The binding site on ThiS, a thiamine biosynthesis protein from Planctomycetota, poses a problem of mixed chemistry. Nonpolar side chains on its strands and loops lie beside several glutamates and an arginine, so a partner must cover a greasy surface while leaving the neighboring charges paired or solvated.

Target sequence: MKIRINEEERDVPEGASVADIVATLSLNPKFIAVEVNLELIPRAEHGSHKLSDGDQLEVVTLVGGG

Starting design, a helical minibinder of 87 residues: SKREVKRAKAALVQLIKKQLRALGDAARKLYKELLVKAANFLDLVELMESKKEIEGYISQFENIRNSGLSDNEKVNAMIDVIKKALQ

Predicted structure:
């Protein structure tokens, strides 16, 4: 299925979760926020939130340096 | 009761999601800071055990939502509430 992450389209496996996407980023989850279709997904829900074809993700981090 | 706390948490989470959706396009620079702080705040909400504390936050975010502030001012106000909660 195709999703959009920060304006870049990607092919991901059917049934992929938000947690699956976050794991590919190799970032500290504490400094990451994820929106799916303009809705913030609480970190406690990352593992259970299944993505759908055409979903728009905004992945944000506040890593300032280092 | 635990059931009342769970309902209050759900209400707070939904309120924050609603406010973030309303503000997402309005304050792009500040919105990223708000988004990450909101995610951290929701981690804190998972640990809250006081219905009164949770309802206090609901009131604070409702007051911001219903205010006459500009969207940028609302983003800053939400950031300030969350900063104090995370300290």
């Amino acid at each position: 299925m195709k999703i959009r992450i920060n304006e870049e389209e990607r092919d991901v496996p059917e049934g992929a979760s938000v947690a699956d996407i976050v794991a590919t980023l190799s970032l500290n989850p504490k400094f990451i926020a994820v929106e799916v279709n303009l809705e913030l997904i609480p970190r406690a829900e990352h593992g259970s939130h299944k993505l759908s074809d055409g979903d728009q993700l905004e992945v944000v981090t506040l890593v300032g340096g280092g | 009761s635990k059931r009342e706390v769970k309902r209050a948490k759900a209400a707070l989470v939904q309120l924050i999601k609603k406010q973030l959706r309303a503000l997402g396009d309005a304050a792009r620079k500040l919105y990223k800071e708000l988004l990450v702080k909101a995610a951290n705040f929701l981690d804190l909400v998972e640990l809250m055990e006081s219905k009164k504390e949770i309802e206090g936050y609901i009131s604070q975010f409702e007051n911001i939502r219903n205010s006459g502030l500009s969207d940028n001012e609302k983003v800053n106000a939400m950031i300030d509430v969350i900063k104090k909660a995370l300290q």

All structures and binding outcomes here come from computation, and none has been measured.

The binder's second helix lays L35, V36 and A39 on a patch that includes target A33, L40 and V60, while its N40 and D43 engage target R43. From the first helix, K17 forms salt bridges with target E39 and E45. Each mutant is compared with the parent, the best design up to that point. Residues belong to the binder unless marked as the target's.

## Mutant 1: R21L/L35N/A39Y/N40D

The predicted effect of R21L/L35N/A39Y/N40D is strongly negative, and no reliable complex emerges. In the parent, L35 covers target A33, E35, L40 and V60, and A39 rests on target A33. A polar asparagine and a bulky tyrosine plausibly suit this patch poorly, although the other replacements may contribute.

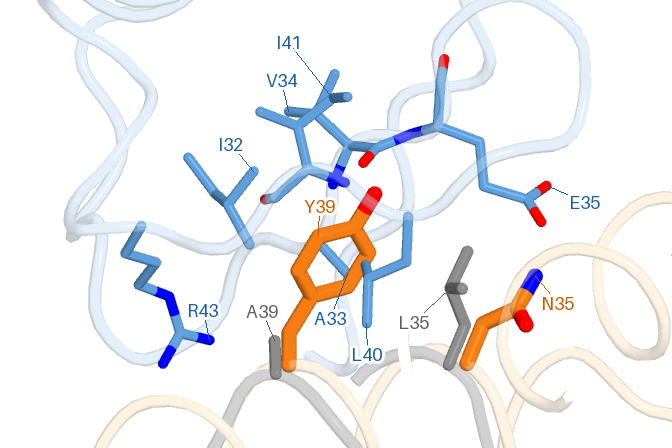
L35N/A39Y overlaid on the parent's pose near target A33, E35 and L40, with old side chains gray, new ones orange and target residues blue. These views use one predicted model apiece and draw its polar contacts as dashes; the description keeps to bonds found in a majority of the models.

## Mutant 2: K17E/K32Q/L35V/A39G

With K17E/K32Q/L35V/A39G, predicted binding is greatly reduced, and the binder's position is uncertain. Glutamate at 17 would face the target glutamates that lysine pairs with. The other replacements may thin the second helix's cover over target A33 and V60.

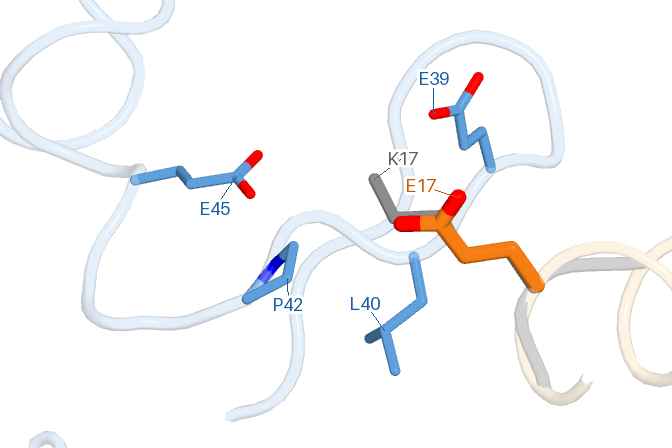
K17E on the parent's pose, beside target E39 and E45.

## Mutant 3: D43T/E46R

D43T/E46R comes out far behind in the prediction, without a dependable binding mode. The parent's D43 pairs with target R43, and E46 lies against target A44. Removing both acids and adding a cation probably makes this end of the helix inhospitable to the target's arginine.

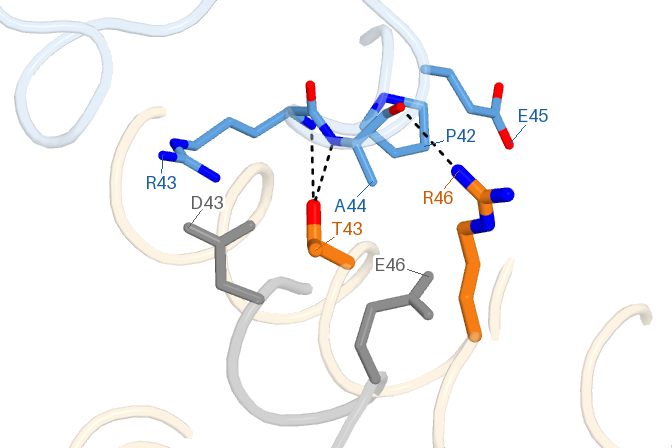
D43T/E46R near target R43 and A44.

## Mutant 4: K17L/N40E

K17L/N40E is expected to reduce affinity. Leucine finds target L40 but forfeits the lysine's salt bridges, and E40 only grazes target K30 and R43, whereas N40 hydrogen-bonds to that arginine. New packing of R21 against target E39 and A39 against target R43 apparently fails to compensate.

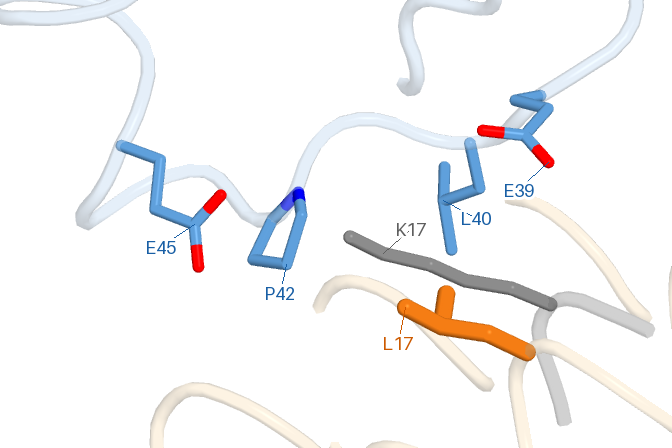
K17L among target E39, L40, P42 and E45.

## Mutant 5: V36T/N40Q

V36T/N40Q is expected to hurt badly, and no convincing complex is found. V36 normally nestles among target F31, V60 and L62, where threonine would introduce a hydroxyl that is costly to bury. Glutamine keeps the amide of N40 but may carry it too far to bond with target R43.

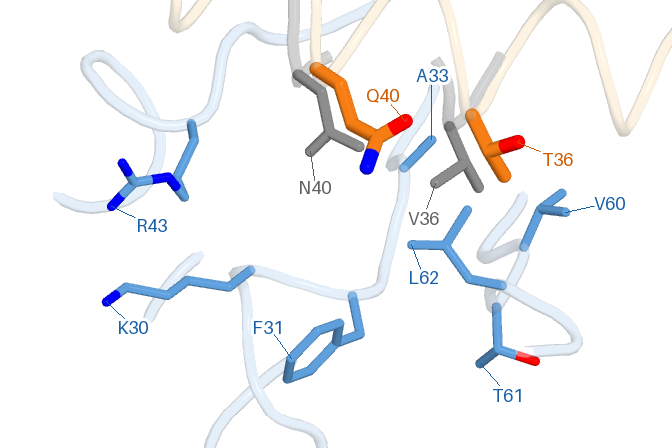
V36T/N40Q with target F31, R43, V60 and L62.

## Mutant 6: L35N/A39Y

For L35N/A39Y, the predicted effect is strongly negative. This pair from the first mutant is enough to leave the docking unresolved. Lost nonpolar contact at 35 and crowding against target A33 at 39 are both plausible causes, and they cannot be separated here.

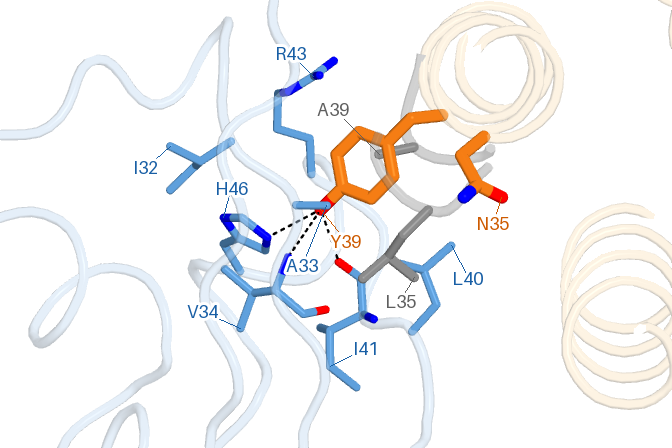
L35N/A39Y near target A33, L40 and R43.

## Mutant 7: R3E/R21I/L35M/E46Q

Predicted binding is improved by R3E/R21I/L35M/E46Q, which becomes the parent. Flexible M35 keeps the position nonpolar and meets target E35 and L40, though it loses leucine's packing on target A33 and V60. Q46 still lies against target A44, I21 brushes target L38, and E3 makes no lasting contact. Target E35 exchanges its hydrogen bond from Y31 for a salt bridge with R28. No single replacement can be credited.

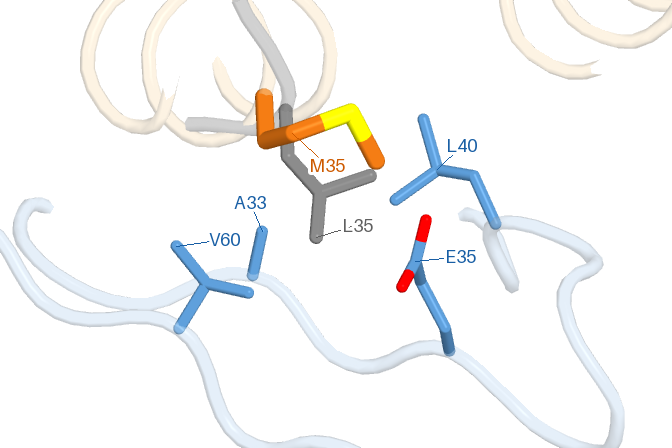
L35M among target A33, E35, L40 and V60.

## Mutant 8: K17E/V36S/A39R/L42V

K17E/V36S/A39R/L42V falls far behind the new parent in the prediction and cannot be placed reliably. Likely liabilities include an acid facing target E39, a polar serine at target V60 and L62, a long arginine at target A33, and a shorter reach toward target P42.

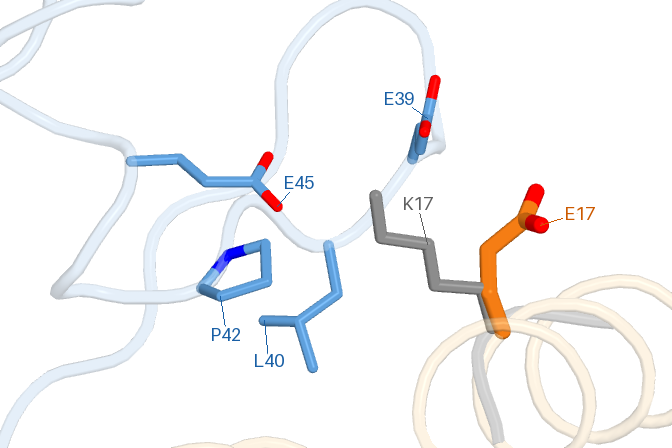
K17E superimposed on the parent's pose, near target E39, P42 and E45.

## Mutant 9: D25E/D43L

D25E/D43L is expected to reduce affinity sharply, with no trustworthy pose. Loop residue D25 only skims target L38, so suspicion falls mainly on position 43, where leucine cannot reproduce the salt bridge to target R43.

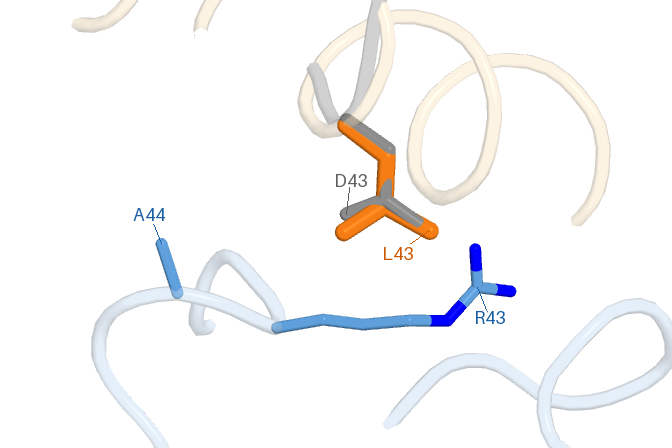
D43L on the parent's pose, beside target R43 and A44.

## Mutant 10: K32R/A39L

Predicted binding drops steeply with K32R/A39L, and the complex is poorly defined. Arginine preserves the charge of K32, though perhaps not its fit against target V60. Leucine may need more room than the methyl group of A39 occupies against target A33.

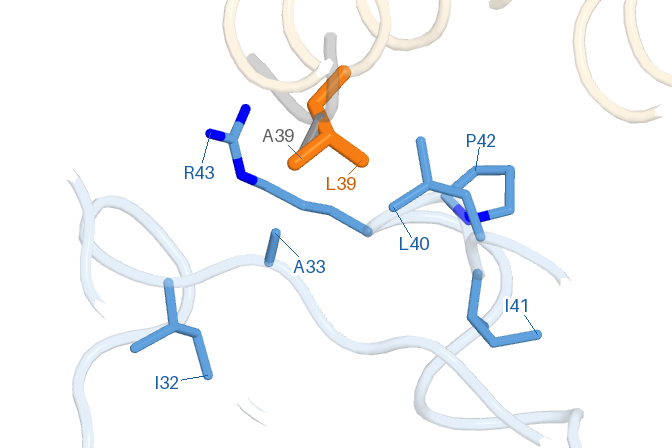
A39L near target I32, A33 and R43.

## Mutant 11: M35L/D43Q

M35L/D43Q has a large negative predicted effect and yields no settled arrangement. Leucine at 35 is compatible with the starting complex, which points toward D43Q. A neutral amide can hydrogen-bond, but target R43 seems to call for a carboxylate here.

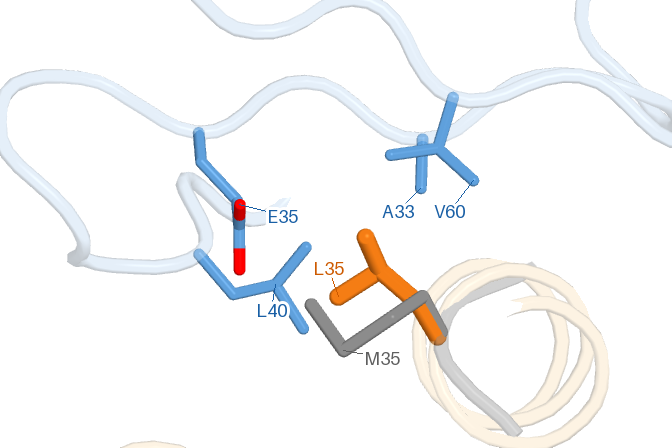
M35L overlaid on the parent's pose, with target A33, E35, L40 and V60.

## Mutant 12: D25E/N40D

D25E/N40D comes out far behind in the prediction. D40 gains a salt bridge to target R43, replacing the hydrogen bonds of N40 to that residue and the target K30 backbone, while E25 drifts from target L38. Y31 regains target E35 and M35 shifts from target L40 to A33, but V36 loses target F31 and I32. A new ion pair may be worth less than the contacts surrendered.

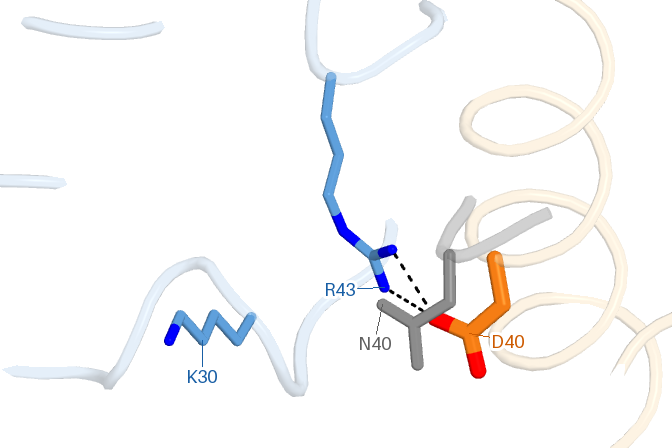
N40D with target K30 and R43.

## Mutant 13: K32E/A38G

K32E/A38G is expected to hurt severely, leaving the binding mode unclear. In the parent, K32 leans on target V60 and A38 lightly touches target L40. The new acid might be repelled by target glutamates, and glycine could loosen the helix.

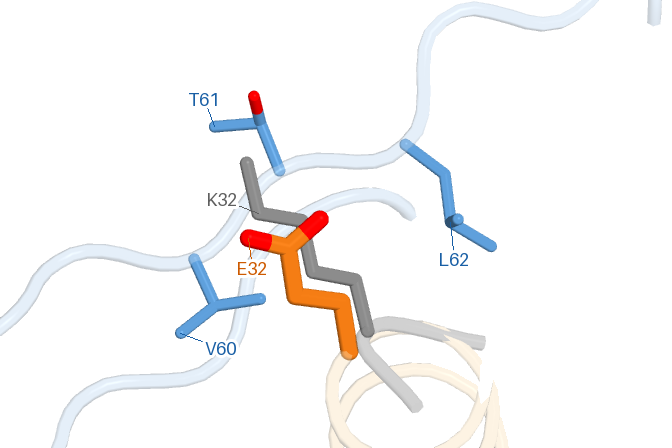
K32E on the parent's pose, near target V60, T61 and L62.

## Mutant 14: V13A/L20I/A38E/A39V

With V13A/L20I/A38E/A39V, predicted binding is much reduced and no credible docking remains. L20 and A38 border target L40, an awkward neighbor for a new charge, while V13 grazes target P42. Branched valine at 39 may also crowd target A33.

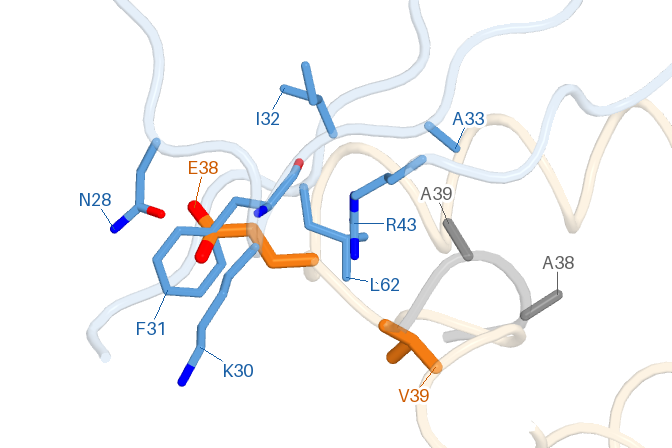
A38E/A39V laid onto the parent's pose, near target F31, I32, A33 and R43.

## Mutant 15: V13H/D25W/A39M/Q46K

The prediction for V13H/D25W/A39M/Q46K is strongly negative, with the binder's placement in doubt. Larger residues replace light contacts with target P42 and L38, and a cation arrives by target A44. Methionine may overfill position 39, but the causes are entangled.

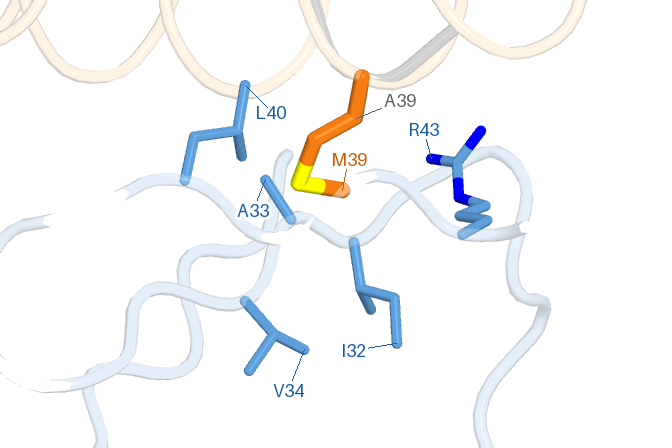
A39M superimposed on the parent's pose, by target A33, L40 and R43.

## Mutant 16: A27D/I54V

A27D/I54V is expected to enhance affinity and is carried forward as the parent. Neither position, 27 in a loop or 54 in the third helix, contacts the target steadily before or after. Y31 now packs against and hydrogen-bonds to target E35, which loses its bridge to R28. M35 trades target L40 for A33, and V36 loses target I32. The effect may be indirect, and these contacts do not clearly explain it.

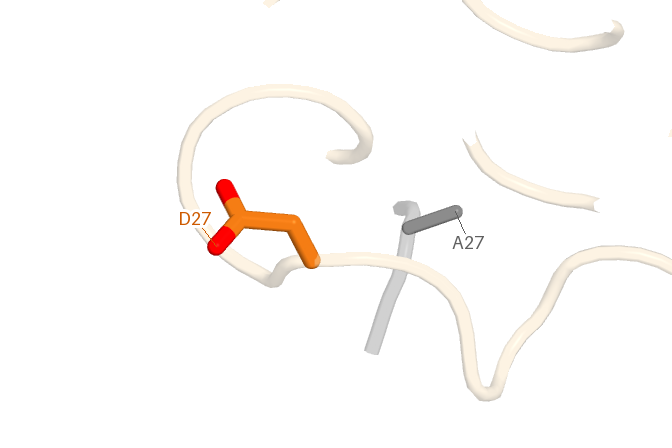
A27D, with no target residue near enough to draw.

## Mutant 17: Y31H/V36I

Y31H/V36I comes out behind in the prediction. Isoleucine retains valine's contacts with target V60, T61 and L62, whereas the shorter histidine scarcely reaches target E35. Loss of the tyrosine's hydrogen bond and packing is the likelier cause.

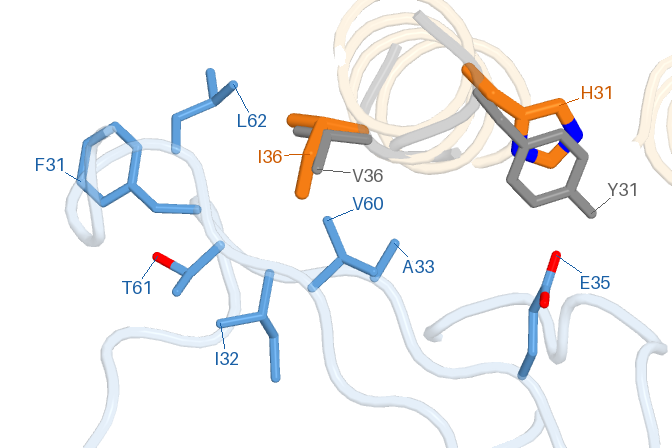
Y31H/V36I with target E35, V60, T61 and L62.

## Mutant 18: K17L/L20K/K32I/A39M

K17L/L20K/K32I/A39M greatly reduces predicted binding, and no dependable complex is obtained. It removes the cation paired with target E39 and puts one against nonpolar target L40. The side chains facing target V60 and A33 also change shape, which may compound the mismatch.

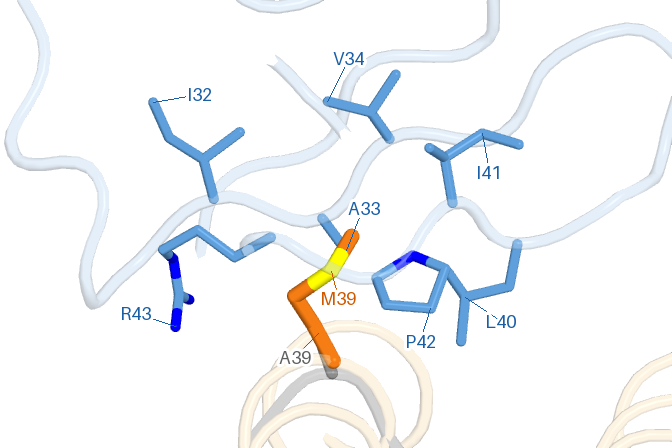
A39M near target A33, L40 and R43.

## Mutant 19: K37E/L47V

The predicted effect of K37E/L47V is strongly negative, and the pose becomes uncertain. Neither second-helix residue has a persistent target partner in the parent, so contacts offer no explanation. Altered charge or helix packing is possible.

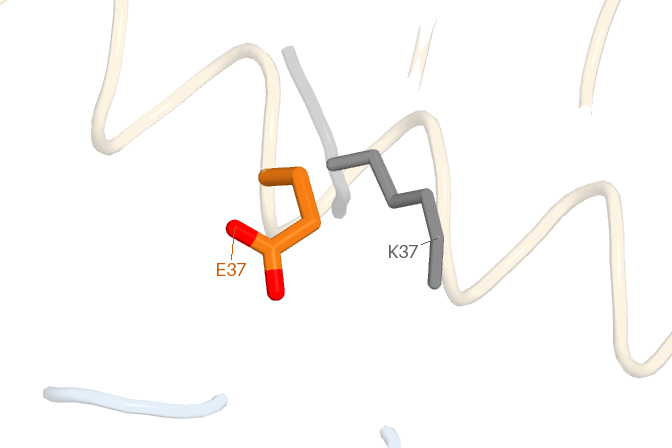
K37E, with no target residue close enough to show.

## The resulting interface

The best design is mutant 16, which carries R3E/R21I/A27D/L35M/E46Q/I54V and comes out far ahead of the start in the prediction, with a confidently modelled interface.

Its sequence: SKEEVKRAKAALVQLIKKQLIALGDADRKLYKELMVKAANFLDLVQLMESKKEVEGYISQFENIRNSGLSDNEKVNAMIDVIKKALQ

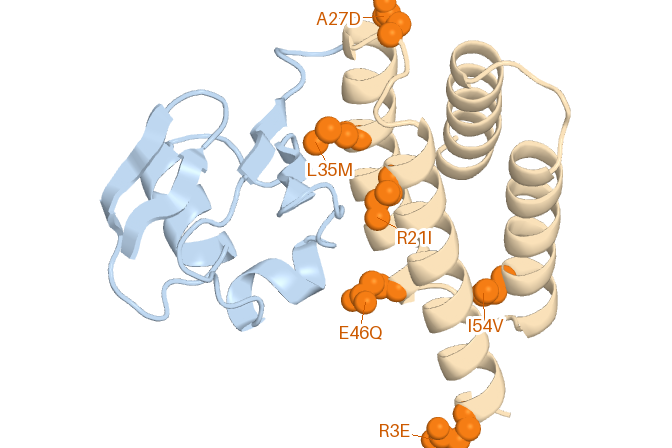
The whole final complex, with the target pale blue, the binder pale orange and side chains that differ from the start as orange spheres.

The predictions favor a closely fitted nonpolar center: methionine or leucine at 35 over target A33 and V60, valine at 36 against target V60, T61 and L62, and a small alanine at 39 on target A33. Around it, L20, I21, L42 and the long side chain of K32 cover target L40, L38, P42 and V60, respectively.

At the rim, they favor matched polar partners: K17 with target E39, R28 with target E58, Y31 with target E35, and both the amide of N40 and the carboxylate of D43 with target R43.

Because every mutant combines replacements, these preferences remain inferences. The predictions argue against polar groups at 35 or 36, resizing 39, removing the charge at 17 or 43, and lengthening or acidifying 40, even when doing so adds a salt bridge.